Side chains at a nanobody interface with DNA polymerase III subunit psi

The target is bacterial DNA polymerase III subunit psi: MNKYLHAMGIELWRSRQDSPSQVPFMLLVPDADERVLQHPLVLKVLALLGLEAGQCSVGNRPVAGQEVIWNMFPEPVEGAWLHSSQPAQLMSGSEGKRALWQQIWHRLEAK

The starting binder is a nanobody of 119 residues: QWQLVESGGGLVQAGGSLRLSCTASGFTLINAFVGWYRQTAGNEREWVAFIASDGIPEYADSVKGRFTISRDNAKNTVYLQMNSLKPEDTAVYYCAAVDLIDGRRVDYWGQGTPVTVSS

In silico complex, binder last:
Amino acid sequence: MNKYLHAMGIELWRSRQDSPSQVPFMLLVPDADERVLQHPLVLKVLALLGLEAGQCSVGNRPVAGQEVIWNMFPEPVEGAWLHSSQPAQLMSGSEGKRALWQQIWHRLEAK
Amino acid sequence: QWQLVESGGGLVQAGGSLRLSCTASGFTLINAFVGWYRQTAGNEREWVAFIASDGIPEYADSVKGRFTISRDNAKNTVYLQMNSLKPEDTAVYYCAAVDLIDGRRVDYWGQGTPVTVSS
Repeated sequence: MNKYLHAMGIELWRSRQDSPSQVPFMLLVPDADERVLQHPLVLKVLALLGLEAGQCSVGNRPVAGQEVIWNMFPEPVEGAWLHSSQPAQLMSGSEGKRALWQQIWHRLEAK
Repeated sequence: QWQLVESGGGLVQAGGSLRLSCTASGFTLINAFVGWYRQTAGNEREWVAFIASDGIPEYADSVKGRFTISRDNAKNTVYLQMNSLKPEDTAVYYCAAVDLIDGRRVDYWGQGTPVTVSS
């Protein structure tokens, strides 16, 4: 492994992280398109969970320090609050939405 | 102020039917998620059914095929049609609603309506 990169990474970049823009929650979306946070279905689900879009980021892999609240990949992610297909697929039928609503309702019950 | 009021409970023989109503006043159920729970003495509340804001229903396994949830927006009411009732369906039935007002979640609960199924 390149020891030069380790030393540089540790000392040179420690203070340069953009910490103020990191938010506590994350959506895992295959294409990592942040416009998913503008989708009416997504905004509705976040509000039902007591969240706002500004508390969430979008990415295609988990990030340390962020809790995955919604996994839209086919593969399950342990610890994710919700698992579904992407909004476009959800809007094309009722079965994906039924499964999503069931997960949401169960989570509201735990309150 | 707001209210959720359940009605339609009562005594019915096994195999019979009842229709419960959950009517809102002071707010609308049109875009709300509405669910039914039931509780027997000494036990935790058990979820029975819900109808999502888009009209998609879902049911607990113990009532699938016997119970149907529906909404009537004109009457601001959600119904639970309970068919093929069994003694184990005896409980107090509660209606609950979850709505979004200005993008914020608001929860509503009813006071309950008792159902007794006798053999």

The site is largely helical. On the target, Trp101 and Trp105 form a hydrophobic surface with Ala47, Leu48 and Leu108, bordered by the charged Lys44, Lys97, Arg98 and Glu109. The nanobody meets it with all three CDR loops and with its framework residues Tyr37 and Trp47. Numbering runs sequentially along each chain and follows no antibody scheme.

All structures and binding outcomes here are computed predictions, and none comes from an experiment. Each mutant is made from, and compared with, the best design so far, called the baseline.

The first mutant, S53Q+G103T, has lower predicted affinity than the start. In the baseline, Ser53 of CDR2 hydrogen bonds to target Lys44, and Gly103 of CDR3 just grazes target Ala47. The mutant cannot be placed on the target with confidence, so there are no new contacts to show which mutation is responsible.

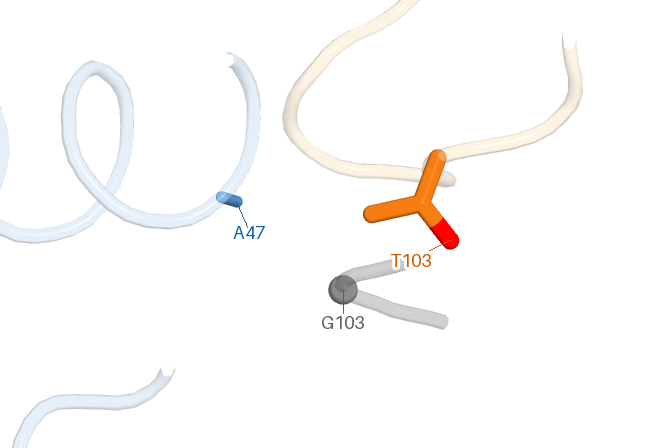
G103T near target Ala47, with the mutant laid onto the baseline pose, the old residue in gray, the new one in orange and the target in blue. In every panel, a dashed line is a polar contact in that particular model; the discussion ignores those that don't recur across predictions.

L100V+D107N is superior by the score and becomes the baseline. Leu100 of CDR3 lies against target Lys44, Ala47 and Leu48, and the shorter valine keeps the two hydrophobic partners while letting go of the lysine. Binder position 107 has no lasting contact as either aspartate or asparagine. Valine may suit this small nonpolar patch better, although the two mutations are not tested apart.

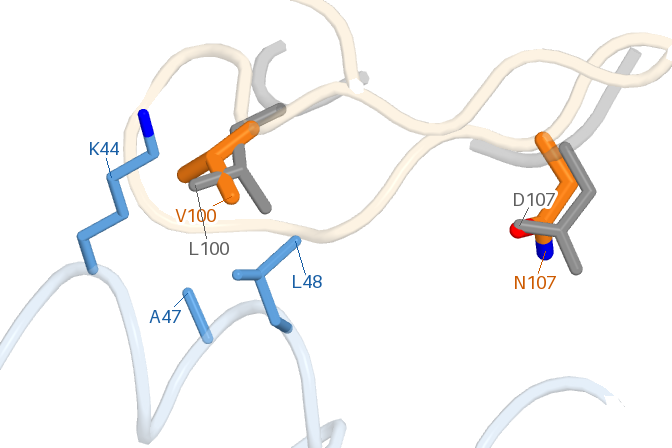
L100V+D107N, with target Lys44, Ala47 and Leu48.

I56E+R105N is expected to hurt badly. Ile56 of CDR2 rests on target Ser94, Arg98 and Trp101. Arg105 of CDR3, in this baseline, hydrogen bonds to the backbone of target Leu48 and lies against that leucine and Leu108. No reliable pose emerges for the mutant. Both replacements offer less hydrocarbon for packing, which is a plausible cost at either position.

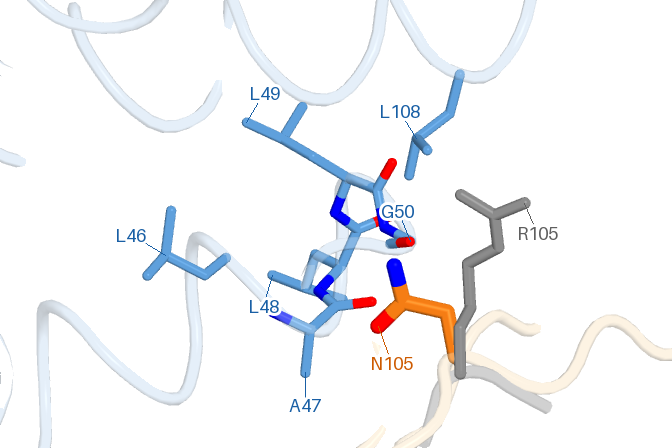
R105N laid onto the baseline pose, near target Ala47, Leu48, Leu49 and Leu108.

With G35N+I56M, predicted affinity is far lower. Gly35 of CDR1 only brushes target Trp105, and asparagine adds a side chain where there may be little room. Methionine keeps binder position 56 hydrophobic but trades a branched shape for a long, flexible one. Either change could disturb the fit, and the modelled complex is too uncertain to decide between them.

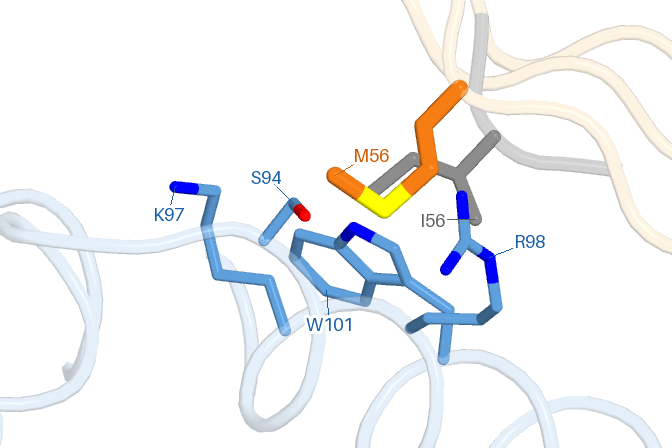
I56M among target Ser94, Lys97, Arg98 and Trp101.

R105G is inferior by the score. The binder's arginine no longer covers target Leu48 and Leu108, and the glycine makes only a backbone-to-backbone hydrogen bond with Leu48. The pose also shifts. Binder Phe33 and Tyr37 leave target Trp105, and Tyr37 moves its hydrogen bond to target Trp101. Binder Trp47 now meets target Arg98, and binder Glu58 pairs with target Lys97. These new contacts apparently fail to compensate, which suggests that the long arginine side chain helps hold the whole nanobody in position.

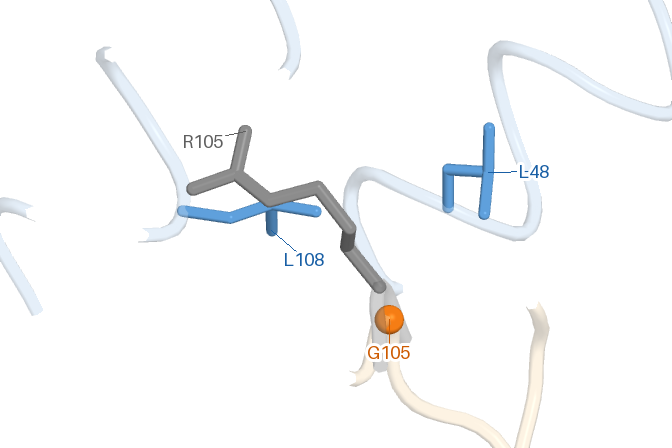
R105G with target Leu48 and Leu108, the old binder laid onto the new pose.

For F33L+I56Y, the outcome is a much lower predicted affinity. Phe33 of CDR1 sits against target Leu48, Trp101 and Trp105, in the middle of the hydrophobic surface. The mutant removes that ring and puts a bulky one at binder position 56, where isoleucine already meets the target helix. Lost packing and crowding are both possible, but no trustworthy pose is available to check them.

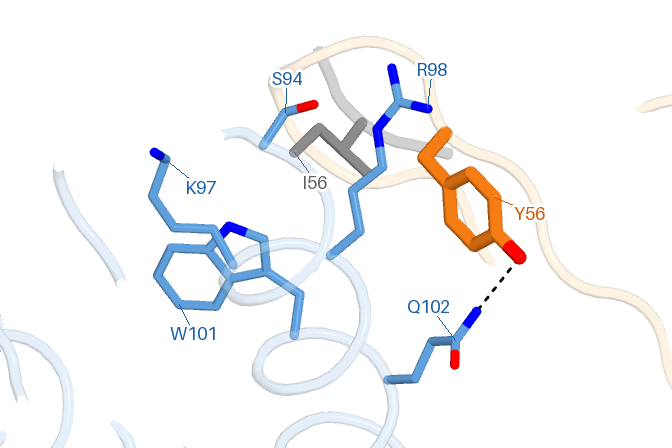
I56Y with target Ser94, Lys97, Arg98, Trp101 and Gln102.

S53M is expected to help, and it is carried forward. The binder's serine offers target Lys44 a hydrogen bond, whereas methionine lies along both Lys44 and Trp101. Elsewhere, binder Asp99 gains a salt bridge to that lysine, and binder Tyr37 loses its hydrogen bond to target Trp105. A lysine has a hydrocarbon stem as well as a charged tip, and a likely reading is that methionine and aspartate now give each part a suitable partner.

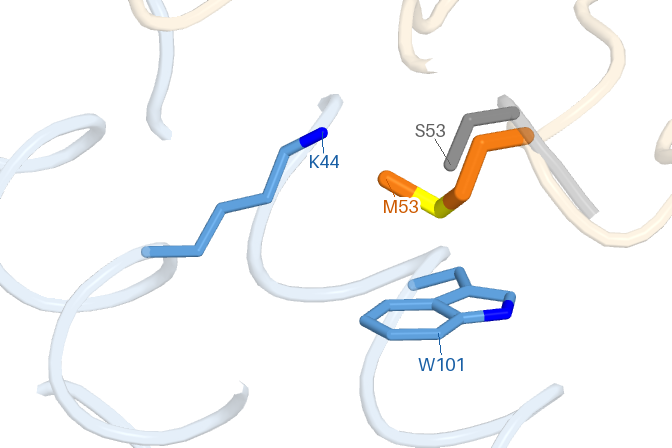
S53M beside target Lys44 and Trp101.

Predicted affinity is lower for D99Y. Asp99 of CDR3 makes the salt bridge to target Lys44, and tyrosine finds no stable contact in its place. The backbone hydrogen bond between binder Asn31 and the same lysine disappears too. Since this is a single mutation, it supports the idea that a negative charge here helps secure the lysine.

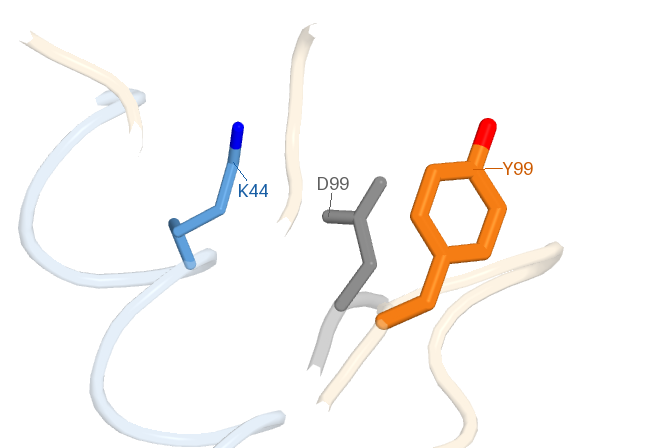
D99Y near target Lys44.

D54F+R105F is far inferior by the score. Asp54 of CDR2 forms a salt bridge with target Lys97, and it both hydrogen bonds to and rests against target Trp101. Phenylalanine can make neither polar interaction, nor can its ring replace the hydrogen bond from binder Arg105 to the backbone of target Leu48. The mutant has no dependable pose, and the loss cannot be divided between the mutations.

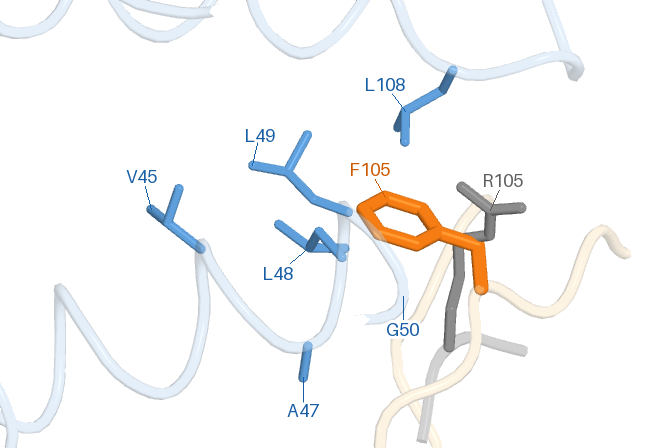
R105F laid onto the baseline pose, near target Ala47, Leu48, Leu49 and Leu108.

E58N+N107D gives higher predicted affinity and becomes the baseline. Glu58 of CDR2 has a salt bridge with target Arg98 and lies against target Gln102, while asparagine only skims those residues and Trp101. N107D restores the binder's starting aspartate, still without a steady contact, and binder Arg105 loses its hydrogen bond to target Leu48. The contacts do not explain the gain. They do show that a design can give up a modelled salt bridge and still rank higher.

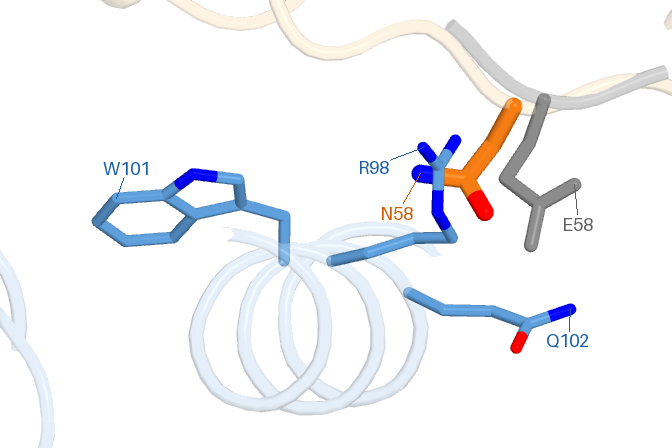
E58N with target Arg98, Trp101 and Gln102.

D54I is expected to hurt severely. Isoleucine still touches target Lys97, but the aspartate's salt bridge is gone, along with its hydrogen bond and packing to target Trp101. Binder Ile56 also loses touch with target Ser94. Here position 54 is changed alone, and the result suggests that hydrophobic contact is a poor substitute for a carboxylate that can serve both a lysine and a tryptophan.

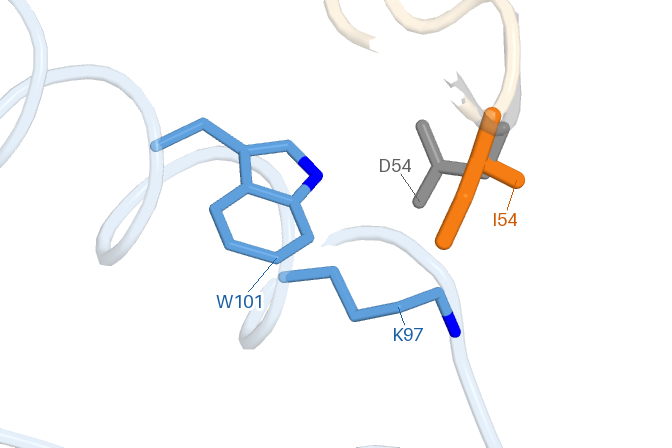
D54I beside target Lys97 and Trp101.

F50Y+R105P has a far lower predicted affinity. Phe50 of CDR2 lies across target Trp101, Gln102 and Trp105. Tyrosine keeps both tryptophans and hydrogen bonds to the backbone of Gln102, while binder Phe33 gains contact with target Ile104. Proline at binder position 105, however, gives up target Leu108 and scarcely reaches Leu48. That loss, or proline's restriction of the CDR3 backbone, may be the cause, though a cost from the new hydroxyl cannot be excluded.

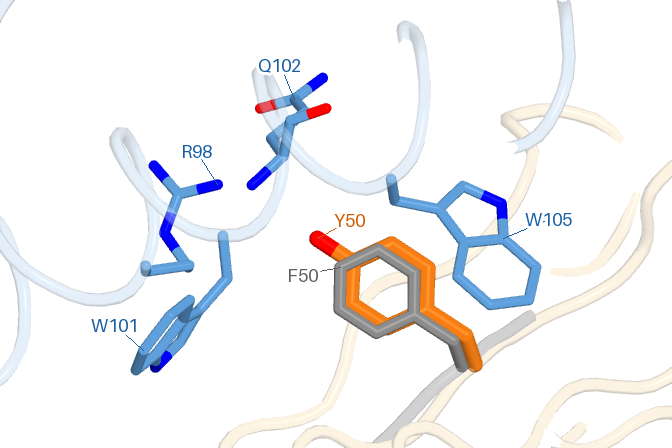
F50Y with target Arg98, Trp101, Gln102 and Trp105.

I56L is about level by the score, so the baseline keeps isoleucine. Leucine touches the same target residues: Ser94, Lys97, Arg98 and Trp101. This position seems to accept either branching pattern when size and hydrophobic character are preserved.

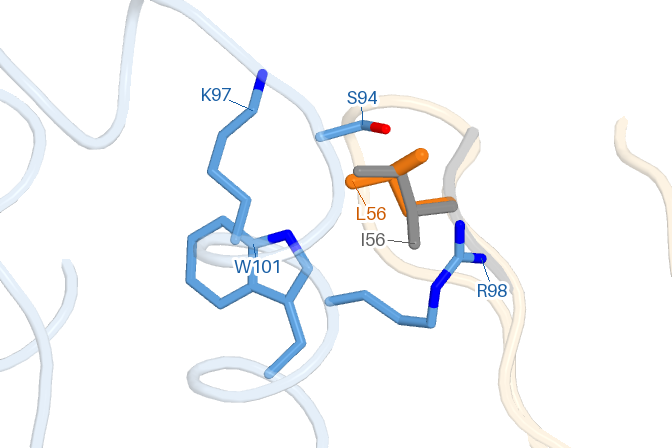
I56L among target Ser94, Lys97, Arg98 and Trp101.

By the score, F50L+R105F is greatly inferior. Leucine removes the binder ring that spans target Trp101 and Trp105, and phenylalanine puts a rigid ring where a flexible arginine leans on target Leu108. The prediction does not settle on a binding geometry, so poorer packing at either place remains a conjecture.

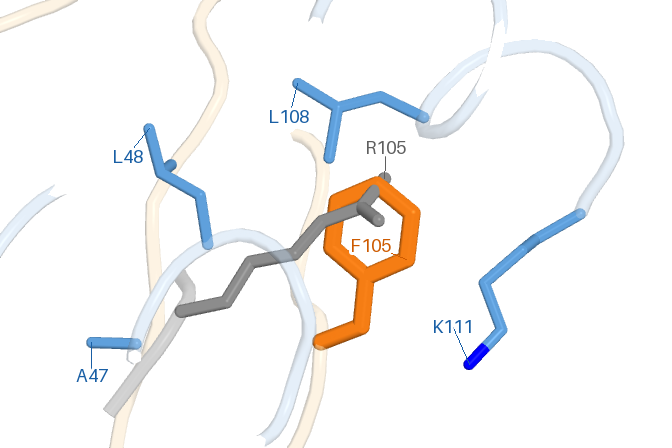
R105F laid onto the baseline pose, with target Ala47, Leu48, Leu108 and Lys111.

N31D leaves predicted affinity essentially unchanged and is not kept. Asparagine and aspartate at this CDR1 position make the same backbone hydrogen bond to target Lys44. A backbone interaction can survive a change of side chain, and the added negative charge forms no salt bridge despite the nearby lysine.

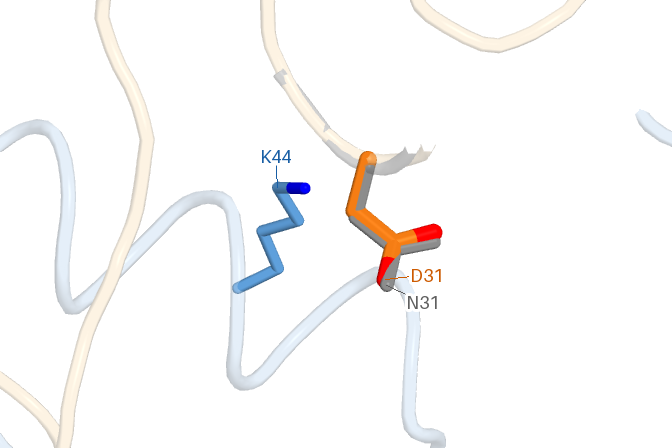
N31D near target Lys44.

F50M+G103Y is expected to hurt a great deal. Methionine at binder position 50 holds on to target Trp105 but loses Trp101 and Gln102, and tyrosine in CDR3 grazes target Ala47 just as glycine does. Binder Asn58 and Val98 gain contact with target Gln102 and Trp105, respectively. Against this, the binder loses the salt bridges of Asp54 and Asp99 and the backbone hydrogen bond of Asn31. The damage seems to spread to the grip on both target lysines, though either mutation could start it.

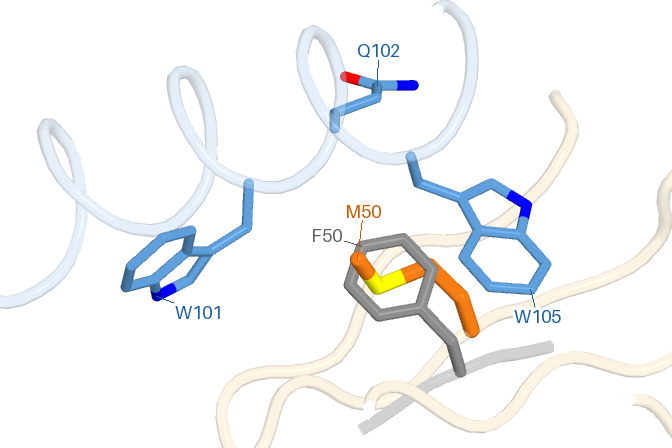
F50M with target Trp101, Gln102 and Trp105.

Predicted affinity is much lower with F33W+F50W. Both larger rings keep their old partners. Binder Trp33 adds target Ile104, binder Trp50 adds target Arg98, and both Trp50 and Asn58 of the binder hydrogen bond to target Gln102. The only contact lost is the packing of binder Asp54 against target Trp101, which hardly explains so large a drop. The extra bulk may strain the fit, since touching more of a target does not ensure matching its shape.

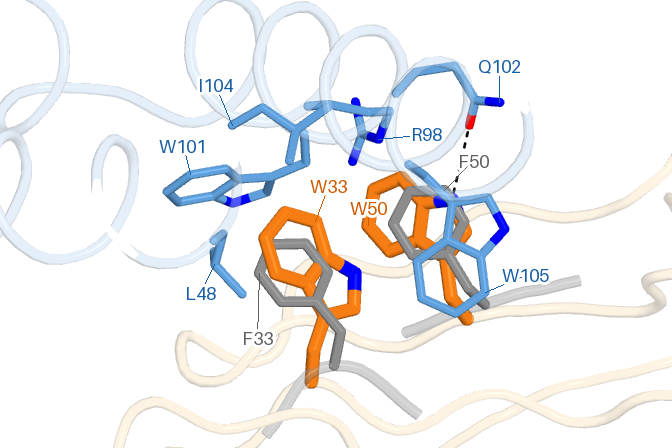
F33W+F50W with target Leu48, Arg98, Trp101, Gln102, Ile104 and Trp105.

F33L+F50K is inferior by the score. Leucine at binder position 33 retains target Leu48, Trp101 and Trp105. Lysine at binder position 50 stays on target Trp105 and forms a salt bridge with Glu109, but leaves Trp101 and Gln102. Framework Tyr37 and Trp47 come away from target Trp105, and the bridge from binder Asp54 to target Lys97 breaks. The new charge pair appears to be worth less than the interactions lost.

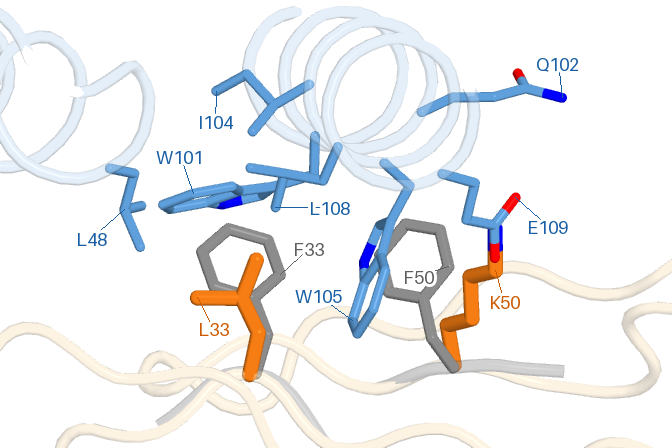
F33L+F50K with target Leu48, Trp101, Gln102, Trp105 and Glu109.

The best design of the series differs from the start by S53M+E58N+L100V. It is far superior to the start by the score, and its interface is predicted with moderate confidence.

Its sequence is: QWQLVESGGGLVQAGGSLRLSCTASGFTLINAFVGWYRQTAGNEREWVAFIAMDGIPNYADSVKGRFTISRDNAKNTVYLQMNSLKPEDTAVYYCAAVDVIDGRRVDYWGQGTPVTVSS

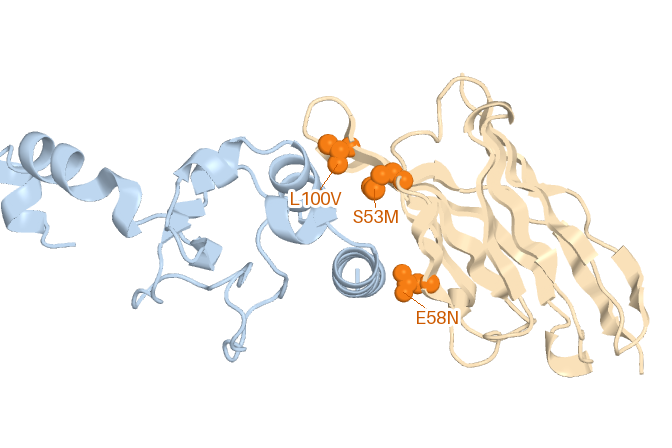
The whole final complex, with the target in pale blue, the binder in pale orange and the side chains changed by S53M+E58N+L100V as orange spheres.

The predictions favor a binder that covers target Trp101 and Trp105 with hydrophobic side chains of the size already present. Binder Phe33 and Phe50 reach both tryptophans, framework Tyr37 and Trp47 add to the cover of Trp105, and isoleucine or leucine at binder position 56 fits beside Trp101. Every mutant that replaces either phenylalanine ranks lower, although each carries a second mutation.

Around this core, the predictions favor aspartate at binder position 54 for target Lys97 and Trp101, and methionine at 53 with aspartate at 99 for target Lys44. In CDR3 they favor Arg105 against target Leu108. The binder's compact Val100, on target Ala47 and Leu48, and its neutral Asn58 are supported only as members of paired mutations. The changes to avoid are swapping Asp54 or Asp99 of the binder for a bulky uncharged residue, stripping away its Arg105 side chain, and resizing its central rings, even when the model shows new contacts in return.